# Shaping an antibody Fv against a Cellulosimicrobium DUF4031 protein

An arginine on one of the target's helices stood out at this site, reaching in between the antibody's heavy and light chains. The target was a DUF4031 domain-containing protein from Cellulosimicrobium, possibly just one domain of it. All structures and outcomes here are a model's predictions, plausible but never checked by experiment.

Target sequence: MTVLIDPPAWPAHGTLFSHLVSDASLAELHAFAASIGVSPRAFDLDHYDVAAERYDVAVAAGAVPVGGRELARRLGASGLRVPG

Starting Fv: VH: DVQLQESGPSLVKPSQTLSLTCSVTGDFNPYDDYSWIRKFPGNRLEYMGYVYLKGKTGYNPSLKSRISITRDTSKNQYYLDLNSVTTEDTATYYCANDNDYYWGQGTLVTVSA VL: DIVLTQSPATLSVTPGNSVSLSCRASQSVDYLLHWYQQKSHESPRLLIKAVSLRASGIPSRFSGSGSGTDFTLSINSVETEDFGMYFCQQAVSDPWTFGGGTKLEIK

Here is the predicted structure of the unmutated complex.
Amino acid sequence: MTVLIDPPAWPAHGTLFSHLVSDASLAELHAFAASIGVSPRAFDLDHYDVAAERYDVAVAAGAVPVGGRELARRLGASGLRVPG
Amino acid sequence: DVQLQESGPSLVKPSQTLSLTCSVTGDFNPYDDYSWIRKFPGNRLEYMGYVYLKGKTGYNPSLKSRISITRDTSKNQYYLDLNSVTTEDTATYYCANDNDYYWGQGTLVTVSA
Amino acid sequence: DIVLTQSPATLSVTPGNSVSLSCRASQSVDYLLHWYQQKSHESPRLLIKAVSLRASGIPSRFSGSGSGTDFTLSINSVETEDFGMYFCQQAVSDPWTFGGGTKLEIK
């Protein structure tokens, strides 16, 4: 069970965003996001959008940094990905 | 930590607009979202709506034609306007942070003639 | 709207005993179910977020469990400071909704 995060590279709303996913379950993902103060409003089907200001908190809390390609691969392999 | 404080009138006449301010201190994350929630007599809580990121809003459909939630990021303030109030809008009004779930102390607003 | 039904409406307990409070949802709210405590003349205080994650500073006698539509807040060895109102809240579907509350009072 691993929560993964990619670098804050996606421009939105005047900052950069990362994607936060679980390779195991949405239950793990929701609990992790709640533990680091990421609002349910940031959830989008299979991931959370995390602003750059919370990236270091996520990594300190145990999210594993991976590149965006690896994050997408792990999400796909987990069966949690929602095509879209 | 953040601290939230609601301010505004405690008495509003029917048909007027209820306007409240939520002042936030200690919050340095401009990407947190804030909401307004009210508690009616009898302990029923109602989620009124939110402002997300830098201005995206969502409103409870029961209030959609009457409610407006806005923010001023330079003042770290969040605003509730509720138009055309009736006595059924009498409630304690709270603002809250939806990231870490801090609530303000609440302000009782009575709507009466 | 997702309706959250809390039971019982009132729960009387002697300090030192343990209790469970129920929250049932009209449809699945898996994992985005929160619990609050509200004492007289105070604002709600978050106890449990995301079904089972205790908020910072919340004593370990509070725990949450459940999935799908059925959720429980457990208080082991109730203390006198625990008396008050308890609310569940879902954060899955707009509008977010609250349960009607359970009043925990001294027996």

H: and L: mark the antibody's heavy and light chains, and residues without a prefix belong to the target. Numbering is sequential along each chain. Each candidate was built on, and compared with, the best design up to that point, called the parent sequence.

That arginine, R41, initially lay against H:Y50, H:Y52 and L:W96 and formed a salt bridge with L:D94. CDR-H1 faced H13, E53 and R54, while the light chain covered the helix from A27 to S35.

## H:K54P

H:K54, in CDR-H2, only grazed H13. With proline there, predicted affinity increased, and the change was kept. The proline also made little contact, but H:D33 now packed against S39 and H:Y52 against A42. A stiffer loop may have positioned those residues better.

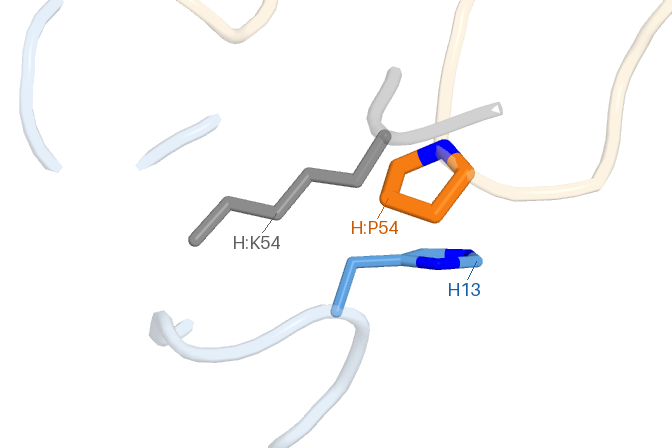
H:K54P beside H13, with the old side chain gray, the new one orange and target residues blue. The close-ups each come from a single predicted structure, whose polar contacts are dashed; the text counts only contacts that most of the models share.

## H:P54D + H:K56E + L:L53I

H:P54 brushed H13, H:K56 had no stable contact, and L:L53 in CDR-L2 rested on S35. Predicted affinity decreased, so the parent sequence stayed. The aspartate reached H13, the glutamate remained unengaged and the isoleucine still met S35. However, H:D33 lost its S39 packing and its salt bridge to R41. Removing the proline may have loosened this region, though any of the changes could have contributed.

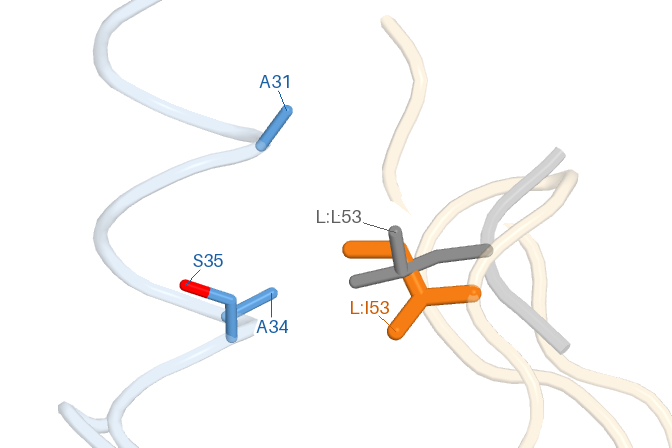
L:L53I near A31, A34 and S35.

## H:D32T

H:D32, in CDR-H1, formed a salt bridge with R54. This candidate showed a large decrease in predicted affinity and was dropped. Threonine made no lasting contact, and being neutral, it presumably could not replace the charge pairing.

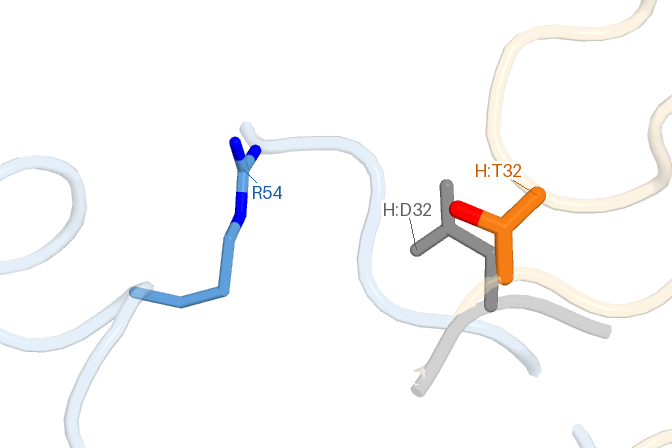
H:D32T near R54.

## H:N29W + H:Y31D

In the same loop, H:N29 hardly reached E53 and R54. H:Y31 hydrogen-bonded to the H13 backbone and lay against H13, T15, A51 and E53. Predicted affinity increased, and both changes were carried forward.

The tryptophan packed on E53 and R54, while H:D31 touched A51 and took over the R54 salt bridge from H:D32. H:P30 also gained contact with E53, and H:L53 with F17. A broad ring over long charged side chains, with an acid alongside, plausibly suited this helix, but the gain belonged to the pair.

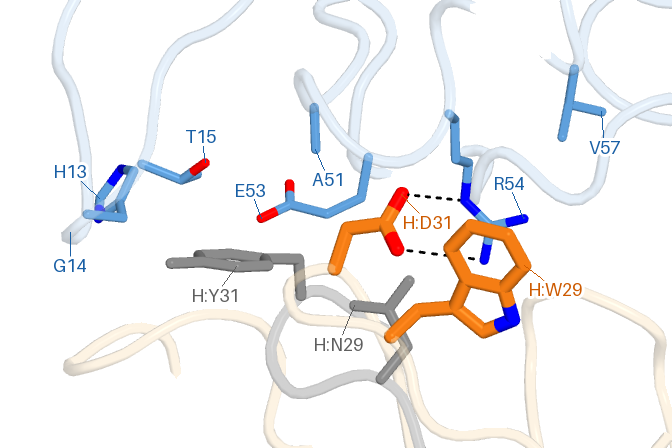
H:N29W + H:Y31D with H13, T15, A51, E53 and R54.

## H:K56E

H:K56 now rested against H13. Reversing its charge left predicted affinity about the same, and the change was not kept. Glutamate retained the packing and added a hydrogen bond to H13, which perhaps only replaced bonds to water.

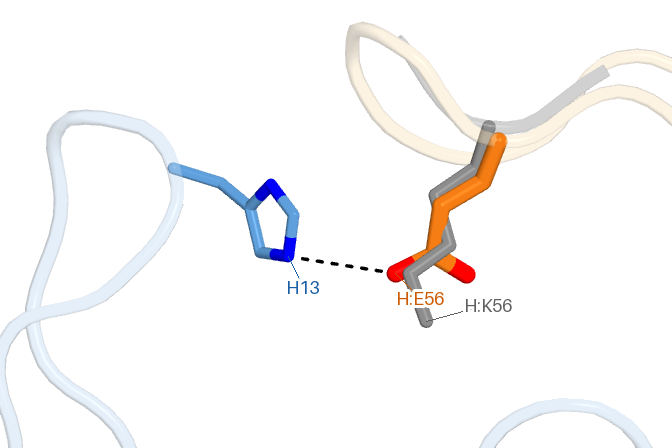
H:K56E beside H13.

## H:Y52F + H:K56E

In CDR-H2, H:Y52 packed on R41 and H:K56 on H13. Predicted affinity held roughly level, so the parent sequence remained. Phenylalanine touched S39 and A42 as well as R41, but the glutamate barely met H13 and H:L53 left F17. Gains and losses may have cancelled.

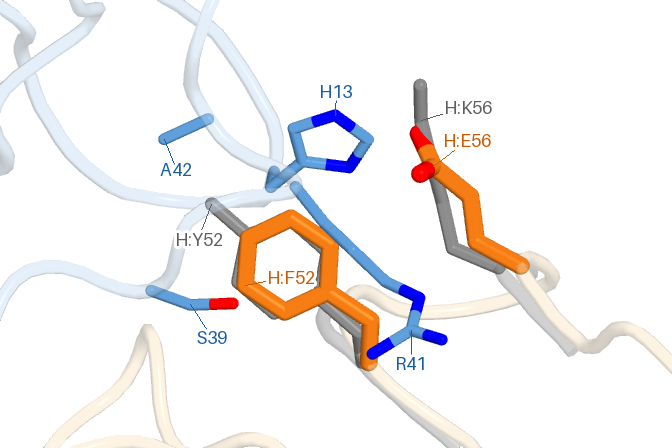
H:Y52F + H:K56E with H13, S39, R41 and A42.

## H:Y52F + L:D30H + L:Y31S

H:Y52 lay against R41. In CDR-L1, L:D30 had no steady partner and L:Y31 touched A27. Together these changes increased predicted affinity, giving a new parent sequence.

Phenylalanine again spanned S39, R41 and A42, and H:D98 gained a salt bridge to R41. The histidine stayed unengaged, and serine kept the A27 contact. Since H:Y52F had brought no gain in the previous combination, the light-chain changes may have mattered, although their contacts did not show how.

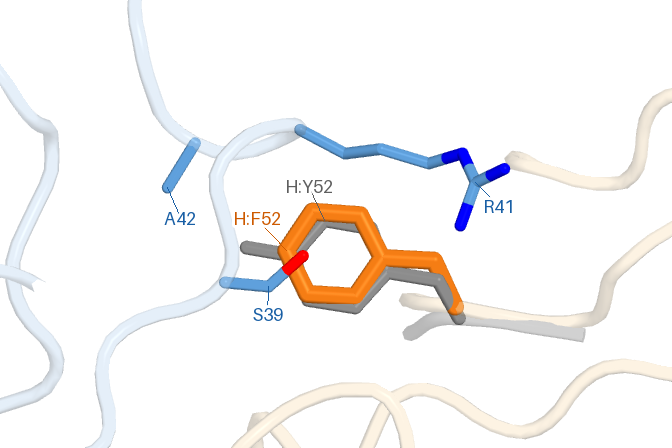
H:Y52F against S39, R41 and A42.

## H:D98G + H:N99H

In CDR-H3, H:D98 paired with R41, while H:N99 packed on G37 and hydrogen-bonded to its backbone. Predicted affinity decreased sharply, and neither change was kept.

Glycine gave up the salt bridge. Histidine bonded to the G37 and S39 backbones and reached V38 and R54, but H:D31 lost its pairing with R54. The larger ring may have disturbed that pair, or glycine may have made the loop too flexible.

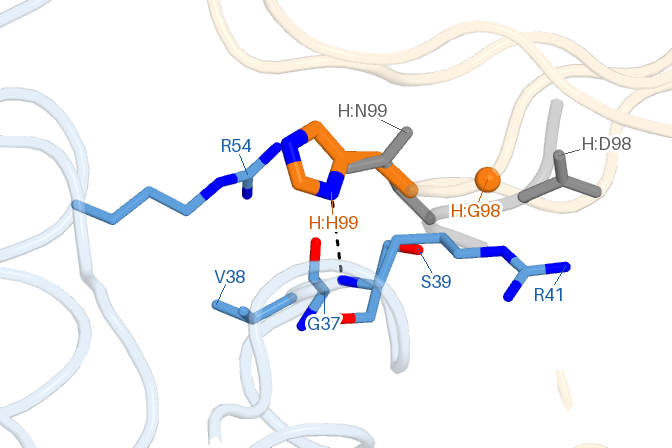
H:D98G + H:N99H with G37, V38, S39, R41 and R54.

## H:W29N + H:D31Y + L:H30D

This candidate restored starting residues. H:W29 had covered E53 and R54, H:D31 had touched A51 and paired with R54, and L:H30 had no stable contact. The result was a decrease in predicted affinity, leaving the parent sequence in place.

Tyrosine recovered its contacts around H13 and H:D32 paired with R54 again, but asparagine barely reached the helix and L:D30 only skimmed target H30. The H:D98 bridge to R41 also disappeared. This was consistent with the tryptophan and aspartate being the better CDR-H1 pair.

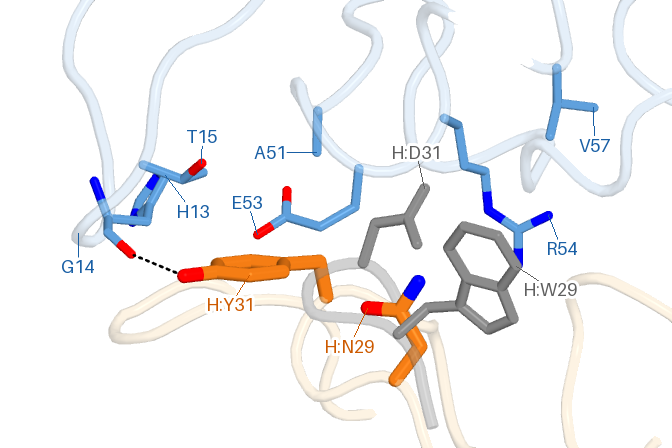
H:W29N + H:D31Y with H13, T15, A51, E53 and R54.

## H:Y50T

H:Y50, in CDR-H2, packed against R41. Threonine produced a large decrease in predicted affinity and was discarded. The complex could not be modelled reliably, so the new contacts were unknown. Aromatic faces interact well with arginine, and losing this one may have left R41 poorly enclosed.

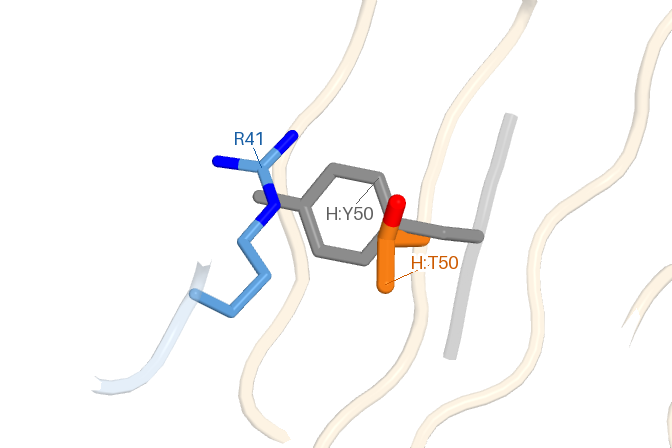
H:Y50T near R41.

## H:L53R + H:N99S

H:L53 sat against H13 and F17, and H:N99 bonded to the G37 backbone. Predicted affinity decreased steeply, so the parent sequence stood. Arginine touched H13 and T15 and formed a salt bridge with E53, but left F17. Serine touched G37 without the hydrogen bond, and H:D33 and H:F52 lost their S39 packing. The new charge pair apparently could not offset these losses.

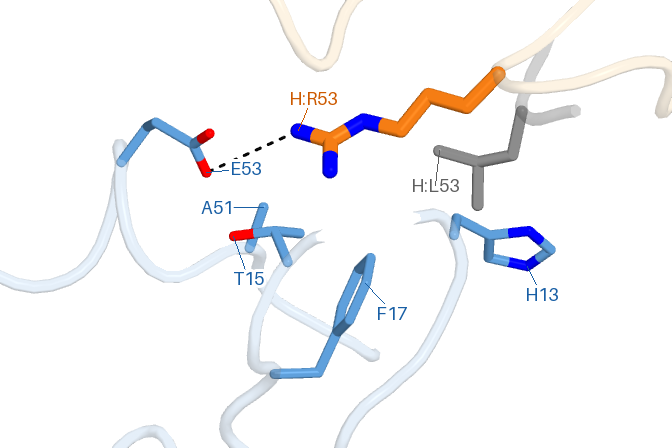
H:L53R with H13, T15, F17 and E53.

## H:D100T + L:S31N

H:D100 in CDR-H3 by now only grazed G37, and L:S31 touched A27. Predicted affinity was essentially unchanged, and the candidate was set aside. Threonine made no steady contact. Asparagine bonded to the A27 backbone and reached H30, while H:F52 lost S39 and L:A50 lost A31, possibly offsetting the additions.

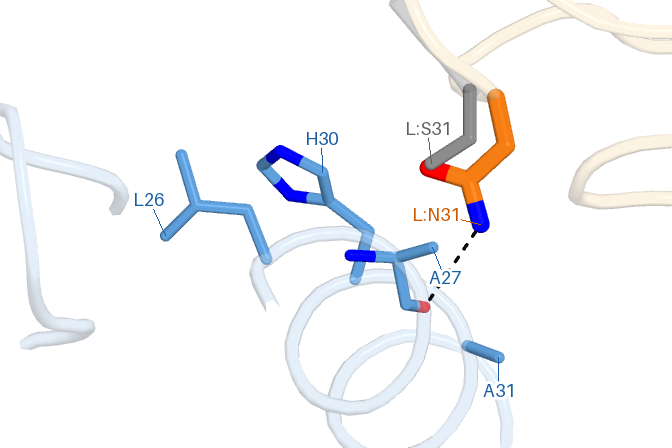
L:S31N with A27, H30 and A31.

## H:F52W

H:F52 lay across S39, R41 and A42. Enlarging the ring decreased predicted affinity, so phenylalanine stayed. Tryptophan kept R41 and A42 but lost S39, and the H:D98 bridge to R41 broke, although H:D32 regained R54. The indole was probably too bulky to fit the same way.

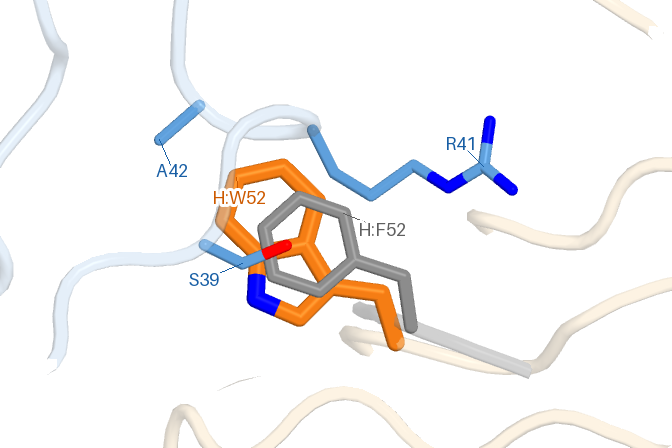
H:F52W against S39, R41 and A42.

## H:W29F + H:P30L + H:S35N

H:W29 covered E53 and R54, H:P30 touched E53, and H:S35 scarcely reached R41. A large decrease in predicted affinity ruled this candidate out.

Phenylalanine kept tryptophan's partners, leucine met T15 and bonded to E53 through its backbone, and asparagine had no stable contact. H:D31 came close to the like-charged E53, while H:D33 lost its S39 packing and R41 bridge. CDR-H1 may have shifted without its proline, but no change was tested alone.

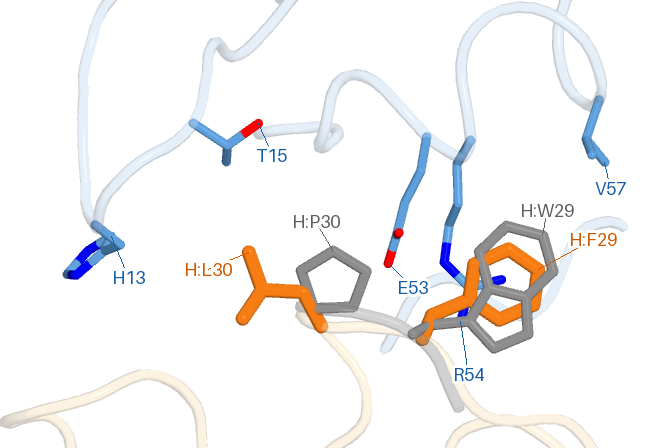
H:W29F + H:P30L with T15, E53 and R54.

## L:S31G

L:S31 rested on A27. Removing its side chain made little difference to predicted affinity, and serine was retained. Glycine made no steady contact, suggesting that this packing contributed little.

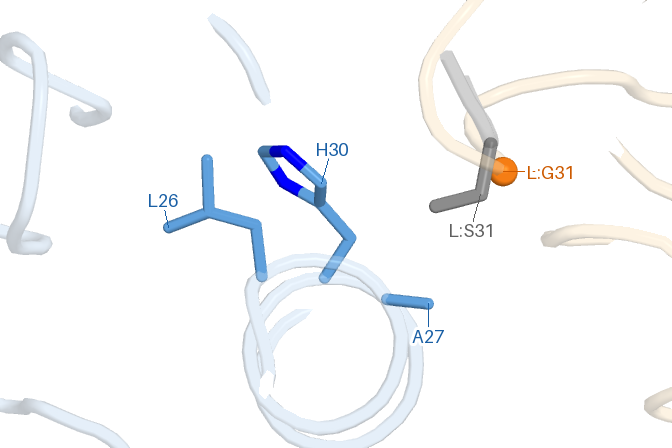
L:S31G near A27 and H30.

## H:D98Q + L:S31A

H:D98 paired with R41, and L:S31 touched A27. Predicted affinity stayed about level, and the parent sequence was kept. Alanine packed on A27 and H30, while glutamine only brushed S39 and P40. Unless alanine compensated, this particular R41 bridge was dispensable, so its loss alone probably did not explain the earlier H:D98G + H:N99H result.

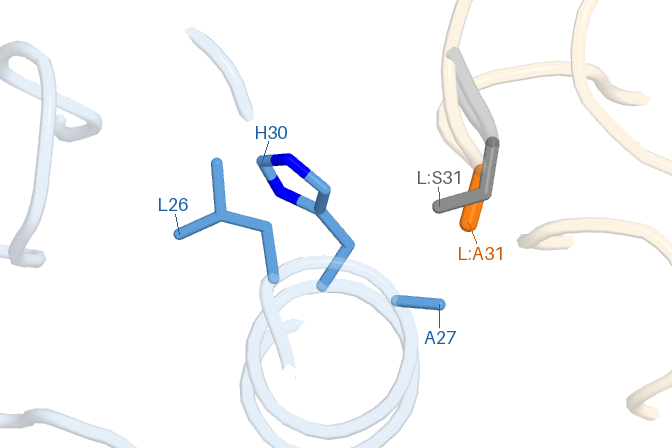
L:S31A with A27 and H30.

## The resulting design

The best design carried H:N29W + H:Y31D + H:Y52F + H:K54P + L:D30H + L:Y31S. Its predicted affinity was far higher than at the start, and its interface was modelled with confidence.

Final Fv: VH: DVQLQESGPSLVKPSQTLSLTCSVTGDFWPDDDYSWIRKFPGNRLEYMGYVFLPGKTGYNPSLKSRISITRDTSKNQYYLDLNSVTTEDTATYYCANDNDYYWGQGTLVTVSA VL: DIVLTQSPATLSVTPGNSVSLSCRASQSVHSLLHWYQQKSHESPRLLIKAVSLRASGIPSRFSGSGSGTDFTLSINSVETEDFGMYFCQQAVSDPWTFGGGTKLEIK

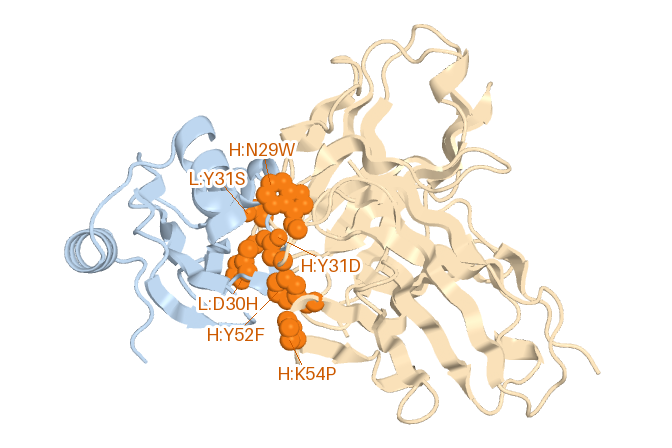
The final complex, with the target pale blue, the binder pale orange and side chains that differ from the start as orange spheres.

## What this target wants from a binder

The predictions favored enclosing R41 with aromatic rings (H:Y50, H:F52 and L:W96) and acids (H:D33 and L:D94). They also favored an aspartate paired with R54, best supplied by H:D31 alongside H:W29.

Proline was preferred at H:54. The best design also kept H:P30, leucine at H:53 against H13 and F17, and H:N99 bonded to the G37 backbone, though these were only tested in combinations. Small residues at L:31 and either charge at H:56 were tolerated.

The predictions argued against shrinking H:Y50, enlarging H:52 to tryptophan or leaving R54 without an acidic partner. Added hydrogen bonds and salt bridges brought no predicted gain when they came with weaker contacts around S39, R41 or R54.